Side-chain changes in a minibinder against RuvC

The target was the bacterial crossover junction endodeoxyribonuclease RuvC, the enzyme that cuts Holliday junctions during DNA recombination.

Target sequence: MDTSRGTASSPRPRVALGIDPGTAIVGYAVVMAQGSDYNMLACDVITTPAKMPLAQRLQLIYEGLSNIIATFKPDEAAMEELFFAKNARTAMTVGQARGVAMLALANGGLSVAEYTPKQVKQAVTGYGGAGKEQVGEMVRILLKLRAVPRPDDAADAAAVAICHLNTIPYTKSFASYTESSR

Starting minibinder, 63 residues: MKMTKKEAIEKLKKAMKENGKELTDIQAKIIVRMLAGAGYTGDIVEISEEDYKKYVKILVDYL

Co-folded model of the target and the binder:
Amino acid sequence: MDTSRGTASSPRPRVALGIDPGTAIVGYAVVMAQGSDYNMLACDVITTPAKMPLAQRLQLIYEGLSNIIATFKPDEAAMEELFFAKNARTAMTVGQARGVAMLALANGGLSVAEYTPKQVKQAVTGYGGAGKEQVGEMVRILLKLRAVPRPDDAADAAAVAICHLNTIPYTKSFASYTESSR
Amino acid sequence: MKMTKKEAIEKLKKAMKENGKELTDIQAKIIVRMLAGAGYTGDIVEISEEDYKKYVKILVDYL
Repeated sequence: MDTSRGTASSPRPRVALGIDPGTAIVGYAVVMAQGSDYNMLACDVITTPAKMPLAQRLQLIYEGLSNIIATFKPDEAAMEELFFAKNARTAMTVGQARGVAMLALANGGLSVAEYTPKQVKQAVTGYGGAGKEQVGEMVRILLKLRAVPRPDDAADAAAVAICHLNTIPYTKSFASYTESSR
Repeated sequence: MKMTKKEAIEKLKKAMKENGKELTDIQAKIIVRMLAGAGYTGDIVEISEEDYKKYVKILVDYL
């Protein structure tokens, strides 16, 4: 989709899909940005029943993410880097959900950017050591919401999306658009 | 606002269609679930009228 026809006005807003993967709960958020003005298009979770066989649970995650991608047509995608200090079983289940999410993104024509927890906190709150409550409150403020998104998985996904939108213009500007105006 | 999930889906689809945007049932369900949040239980959903109006406008402008 080419939206460059609106050259007399602002270019089309950037839309990022943030994902917080897990087998039982996958957080996702679709955040639209124009400059530093953010709007939430979606912020929710995909849940899978604990009694459902793993293959079907992964299928539900894939289908759910595919539907979200088709609905909101994000331009970009982001996840937190896999740094979780977890037992082997937890690491495996997160890895499985993460792989399924990456597959859904690939089929939707999206690559995924990854960010450390410190990068996410820094981008959202201005402080890499921020606590979970501070991150959630800044997500609420930046997205102009009446309440912090629930459950935490949805709020975490929103934070990742915001981090990405904040980071990529800065990184692209640094790499692609030399500061010739100075 | 309180209504059934089915009523909320149809209300959203109608509002979007009046603005030239066609949603499938799946797409409308995703949006209704997000808008209802904690109010998405059983057959009845509860959605803030203010949130509904705000998000319909955003979606019409974006989609």

The site combined a target strand running from N39 to D44, a helix face from N67 to F72, and nearby loops, one carrying K144 and R146. The binder's second helix set I26, Q27 and I30 against the target helix, and R33 and M34 against the strand. Its third helix made contact through D51, K54, Y55 and Y62. All structures and outcomes here were computed, and experiments would be needed to confirm them.

The first variant, R33Y/D51W, scored below the starting design. Binder R33 had formed a salt bridge with target D44 and a hydrogen bond to the V45 backbone, while binder D51 had paired with target R146. Removing both charge pairs may explain the drop, but the variant could not be placed reliably on the target.

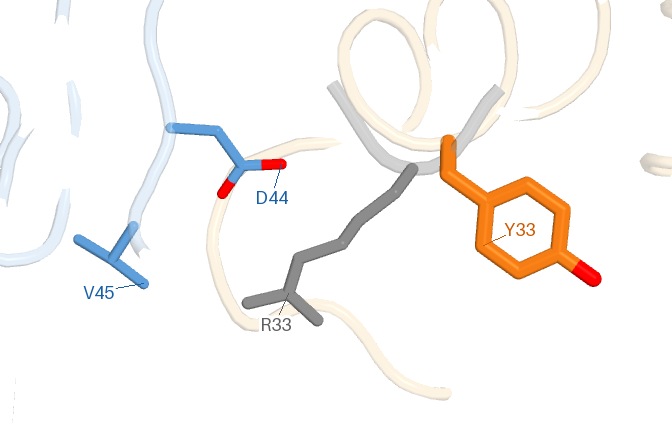
R33Y is shown near target D44 and V45, with the old side chain gray, the new one orange and target residues blue. The close-ups each come from a single predicted structure, whose polar contacts are dashed; the text goes by what most predictions agree on, which may be fewer bonds.

With D51W/Y55R, predicted affinity was essentially unchanged, and the starting design was kept. Binder W51 only grazed target R146, and R55 replaced the tyrosine's packing on target M40 with a hydrogen bond to its backbone. Binder M34 also gained contact with M40. The salt bridge at position 51 therefore seemed either dispensable or offset by the new contacts.

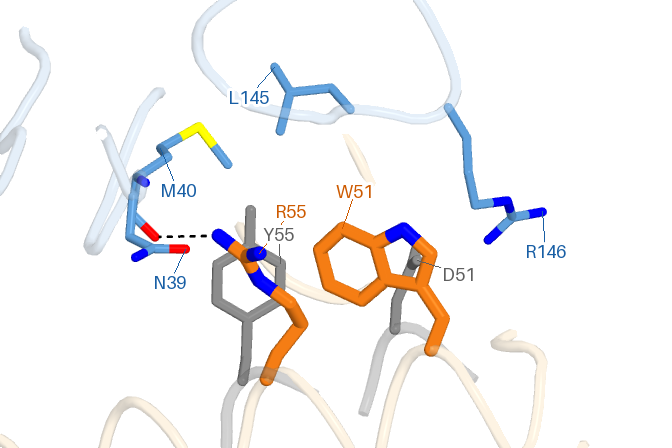
Y55R and D51W are shown with target N39, M40, L145 and R146.

M34Y/I58L raised predicted affinity sharply and became the best design so far. In the second helix, M34 had touched only target A42, whereas Y34 lay along M40, L41, A42 and C43. In the third, I58 had hardly reached target N39 and L41, while L58 packed against both and M32. Binder Y55 lost its contact with target M40. A broad ring and a differently branched aliphatic side chain probably covered the strand better, though their contributions could not be separated.

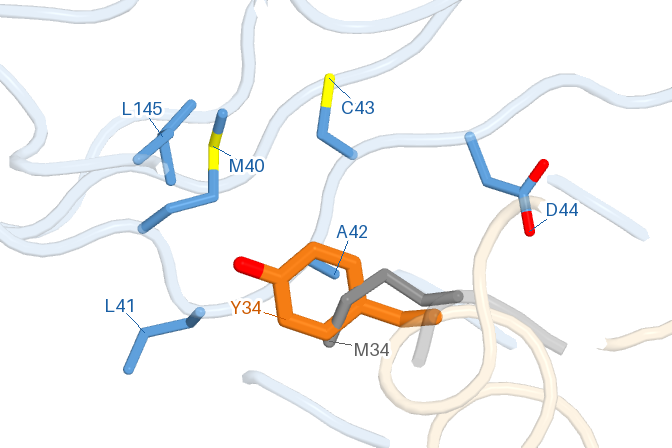
M34Y is shown beside target M40 through D44 and L145.

On that new background, I31L/Y62M scored far below the best design so far. Binder L31 kept the isoleucine's contact with target F72 but lost T71. Binder Y62 had packed against target V15, M32, L41 and F72 and hydrogen-bonded to the backbone of F72 and K73. Methionine, lacking the ring and hydroxyl, retained only M32 and L41. Binder L58 also lost target M32, and a new backbone hydrogen bond from binder G39 to target D44 apparently did not compensate.

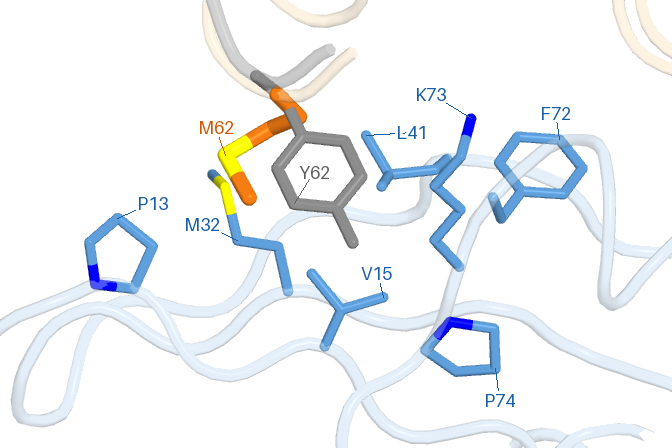
Y62M is shown among target V15, M32, L41, F72 and K73.

I26N/Q27W made binding much less likely, by the model. Binder I26 had rested on target N67, and Q27 on target T71. No dependable complex emerged, so lost nonpolar packing at 26 and excess bulk at 27 remained only possible causes.

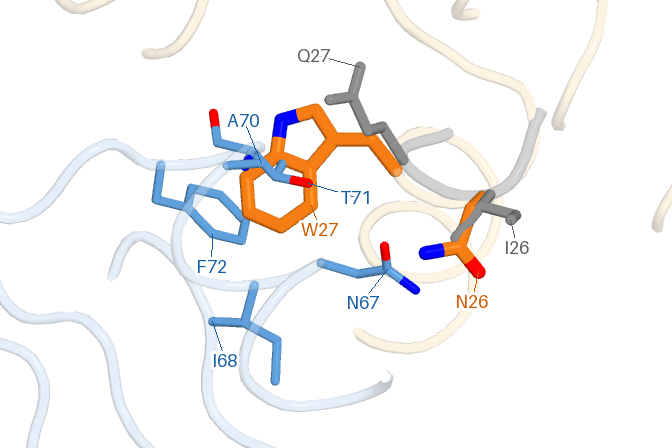
Q27W and I26N are overlaid on the earlier design's pose, near target N67 and T71.

Predicted affinity fell steeply with I30G/L58Y. Binder I30 had nestled against target N67, I68 and F72, and L58 against target M32, N39 and L41. Glycine removes the side chain and tends to destabilize a helix, while tyrosine may have been too large for the leucine's place. The variant's position was too uncertain to check either idea.

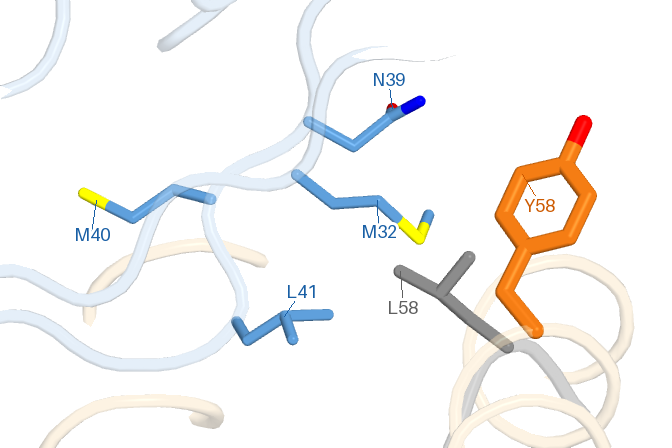
L58Y is shown with target M32, N39, M40 and L41.

I30W/L63E scored far below the best design so far and had no reliable binding arrangement. Tryptophan may have crowded the patch of target helix that I30 occupied. The binder's terminal L63 had only brushed target T71 and F72, but a charge near that phenylalanine could also have been costly.

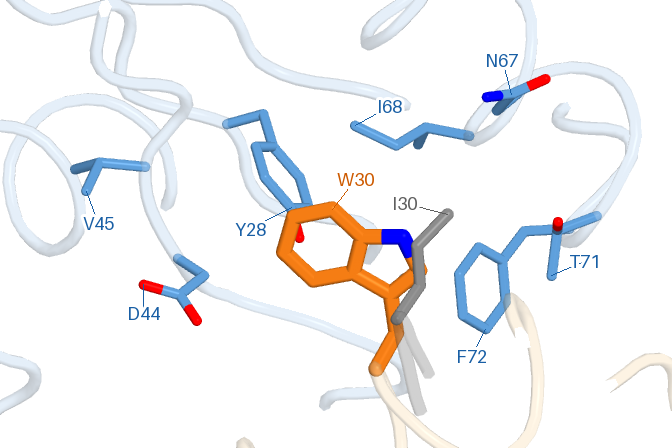
I30W is shown near target D44, N67, I68 and F72.

With S48F/Y55M, predicted affinity increased, and both mutations were carried forward. The binder's loop residue S48 had made no lasting contact, whereas F48 packed against target R146, whose flat, charged group can pair well with an aromatic ring. Binder M55 kept the packing on target L41 that Y55 had by then, but gave up its hydrogen bond to that backbone.

Neighboring contacts shifted too. Binder K54 gained a hydrogen bond to target N39 and came close to the like-charged K144. Binder Y62 left target L41 and F72 and formed a backbone hydrogen bond with R12. The gain could not be assigned to either mutation alone.

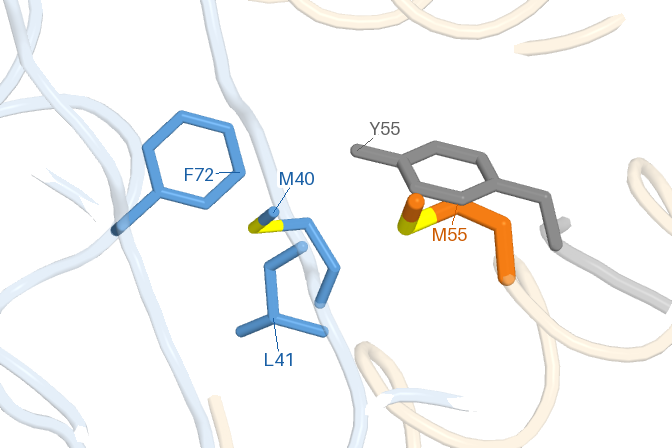
Y55M is shown with target M40, L41 and F72.

Y34F/F48D lowered predicted affinity relative to this updated design. Binder F34 covered the same target residues as the tyrosine, M40 through C43, and D48 exchanged packing on target R146 for a salt bridge. The contacts did not readily explain the decline. The missing hydroxyl may have mattered, or an exposed charge pair may have been worth less than the ring at 48.

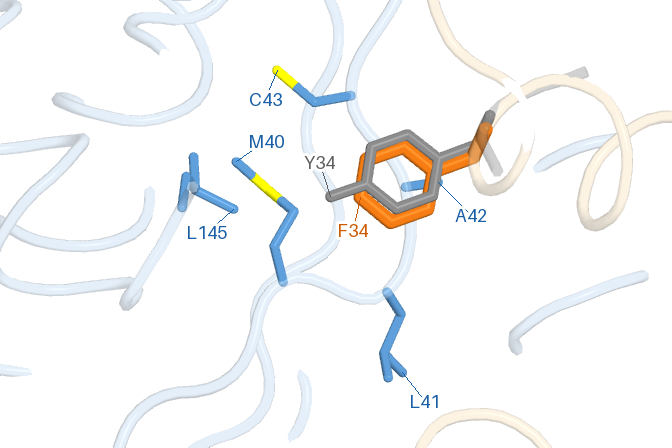
Y34F is shown beside target M40 through C43 and L145.

The I30N/L59V variant was far less likely to bind, by the model, and found no settled position. Binder I30 and L59 had both touched target F72, from different helices. A polar residue at one and a shorter one at the other plausibly stripped nonpolar cover from that ring.

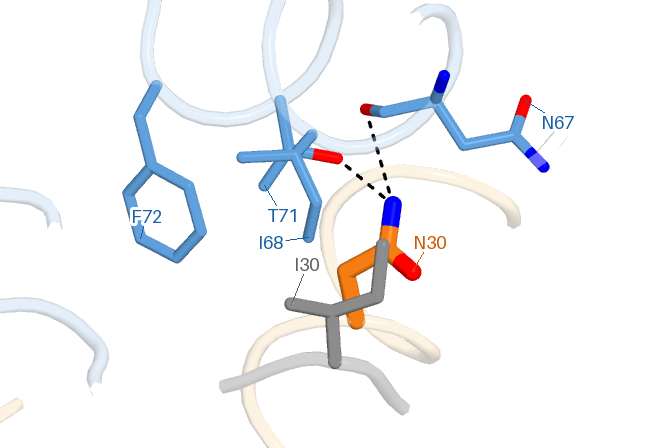
I30N is shown with target N67, I68, T71 and F72.

I30E/D51W brought a large decrease in predicted affinity, leaving the new contacts undefined. It removed both the isoleucine facing target I68 and F72 and the aspartate paired with target R146. Since D51W had been tolerated alongside Y55R, burying a charge at 30 was the likelier cause, although the backgrounds differed.

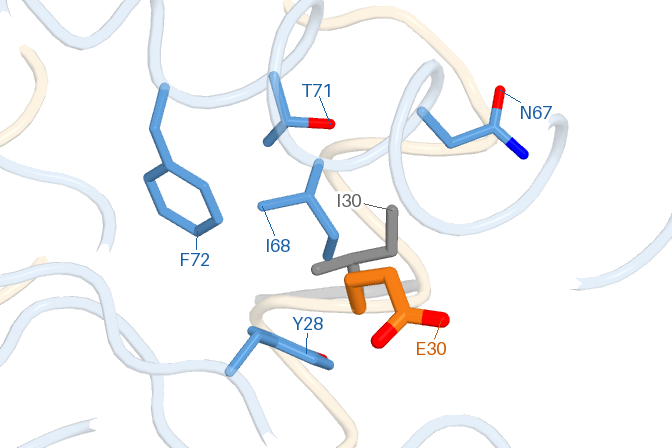
I30E is overlaid on the earlier design's pose, near target Y28, N67, I68 and F72.

For R33N/M55Q, predicted affinity fell sharply, and no trustworthy complex was obtained. Asparagine is too short and uncharged to reproduce binder R33's salt bridge with target D44. Glutamine put a polar amide where binder M55 had met target L41. Either change could have loosened the hold on the strand.

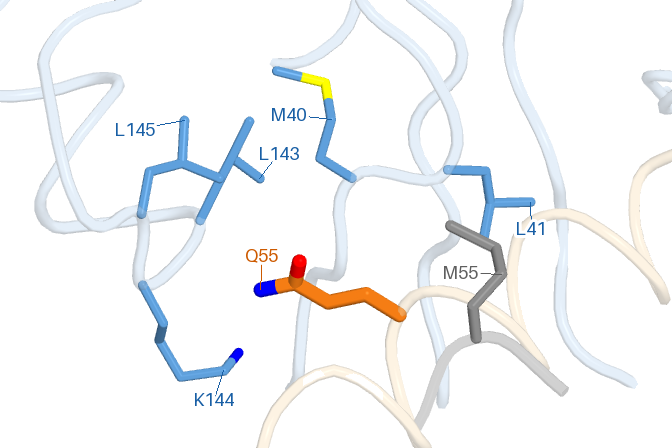
M55Q is overlaid on the earlier design's pose, near target M40, L41 and L145.

R33Q/L58D scored far below the best design so far. It removed the charge that paired with target D44 and placed a carboxylate where binder L58 had packed against target N39 and L41. Taking that group out of water would probably be costly, but the variant's placement was unresolved.

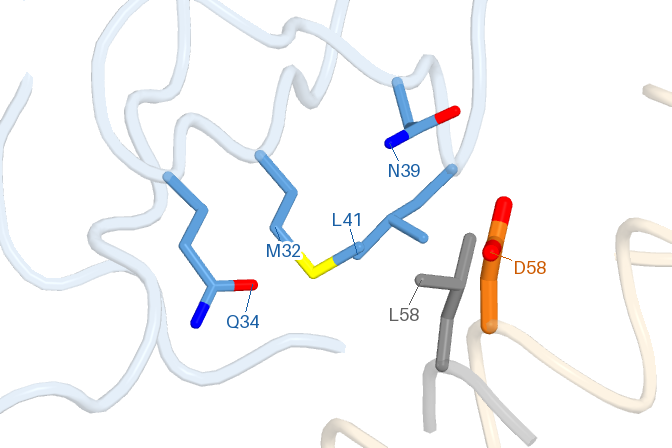
L58D is shown with target M32, Q34, N39 and L41.

Y34W/D51E left predicted affinity about level and was not adopted. Binder W34 retained the contacts with target M40 through C43 and also reached L145, while E51 preserved the salt bridge with target R146. Both positions appeared to accept a larger side chain of the same chemical kind, with no evident net benefit.

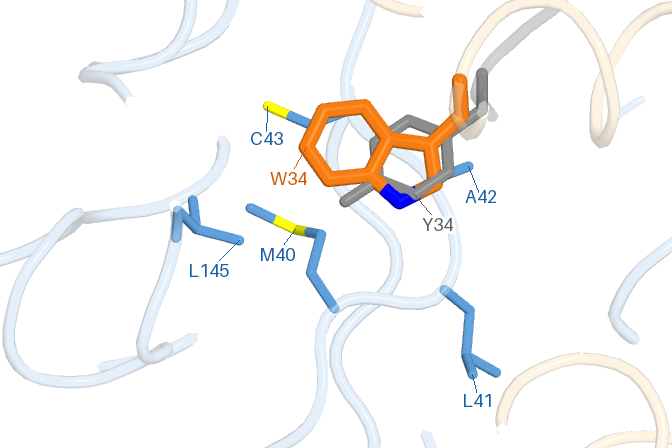
Y34W is shown beside target M40 through C43 and L145.

With K54T/L58F, the model made binding much less likely and gave no clear arrangement. Threonine was probably too short to keep binder K54's hydrogen bond to target N39. Phenylalanine, like tyrosine earlier, may have fitted poorly where L58 met target N39 and L41.

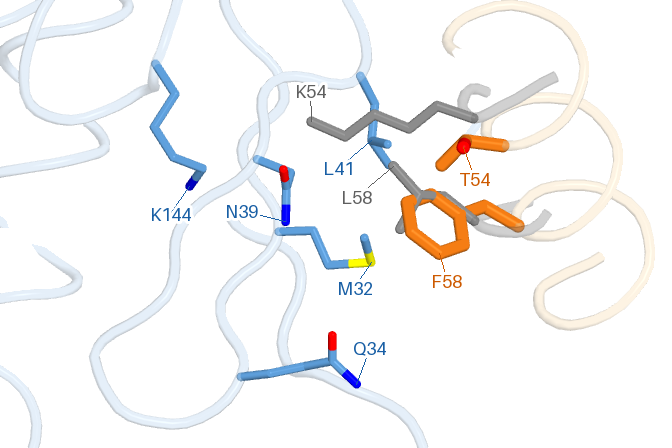
L58F and K54T are shown with target M32, N39, L41 and K144.

Predicted affinity decreased greatly with E50D/K54E. Binder E50 had formed a salt bridge with target R146, and K54 had hydrogen-bonded to target N39. Reversing the charge at 54 might have been expected to help beside target K144. A shorter reach at 50 or repulsion among the binder's own acidic residues may have outweighed that, though no reliable structure was available to show it.

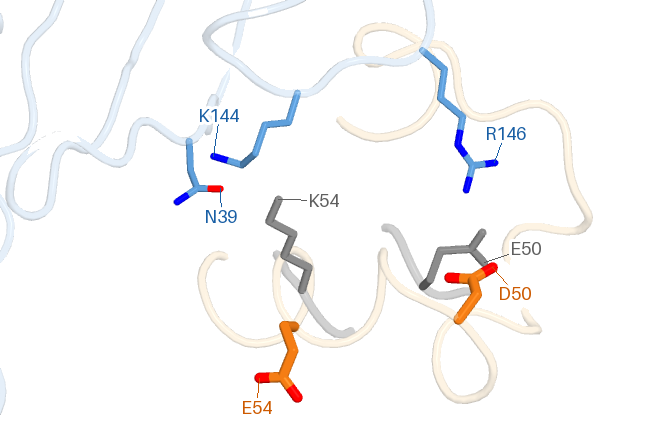
K54E and E50D are shown with target N39, K144 and R146.

M55I/L59P scored far below the best design so far and could not be positioned with confidence. Binder M55 had contacted target L41, and L59 target F72. Proline cannot donate a backbone hydrogen bond and probably disturbed the third helix, although the branched isoleucine may also have contributed.

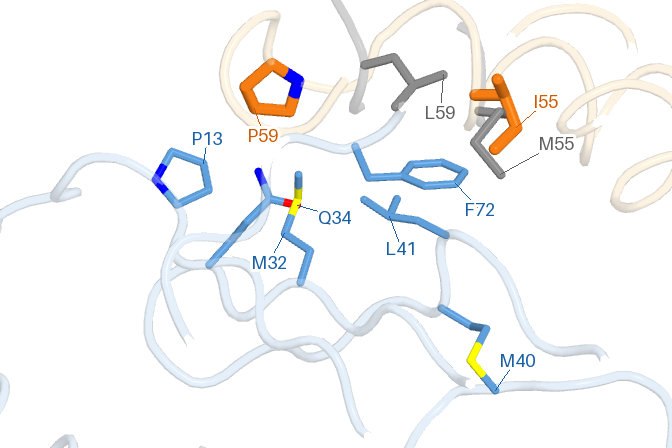
L59P and M55I are overlaid on the earlier design's pose, near target M40, L41 and F72.

The best design overall was M34Y/S48F/Y55M/I58L, which scored far above the start and had a confidently predicted interface.

Final sequence: MKMTKKEAIEKLKKAMKENGKELTDIQAKIIVRYLAGAGYTGDIVEIFEEDYKKMVKLLVDYL

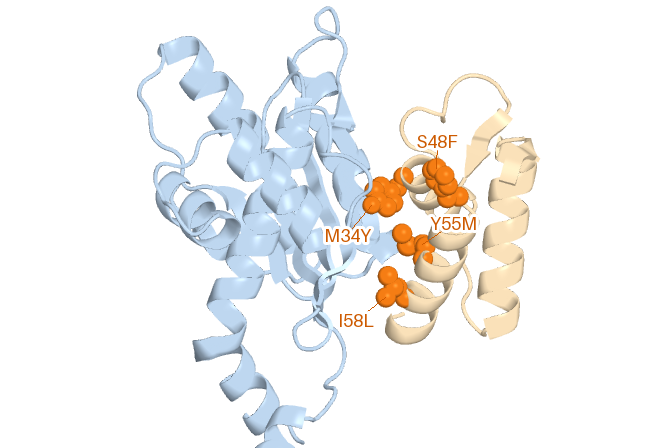
The final complex is shown with the target pale blue, the binder pale orange and the side chains that differ from the start as orange spheres.

The predictions favored a binder that covered both the target strand and the neighboring helix with well-fitted nonpolar side chains. Along target N39 to C43, that meant an aromatic at binder position 34, either tyrosine or tryptophan, with leucine at 58 and methionine at 55. Along target N67 to F72, they favored keeping binder I26, Q27, I30, I31 and L59, with Y62 nearby against target V15, M32 and the adjoining loops. Polar partners completed the interface: binder R33 for target D44, K54 for target N39, and acidic residues at 50 and 51 plus the F48 ring for target R146. Of these, position 51 appeared relatively tolerant.

The changes to avoid, by the model, were glycine, polar or very bulky residues at 30, aromatic or acidic residues at 58, loss of the charge at 33 or the tyrosine at 62, replacement of K54, and proline within the third helix. Because every variant carried two mutations, each of these single-position preferences remained an inference.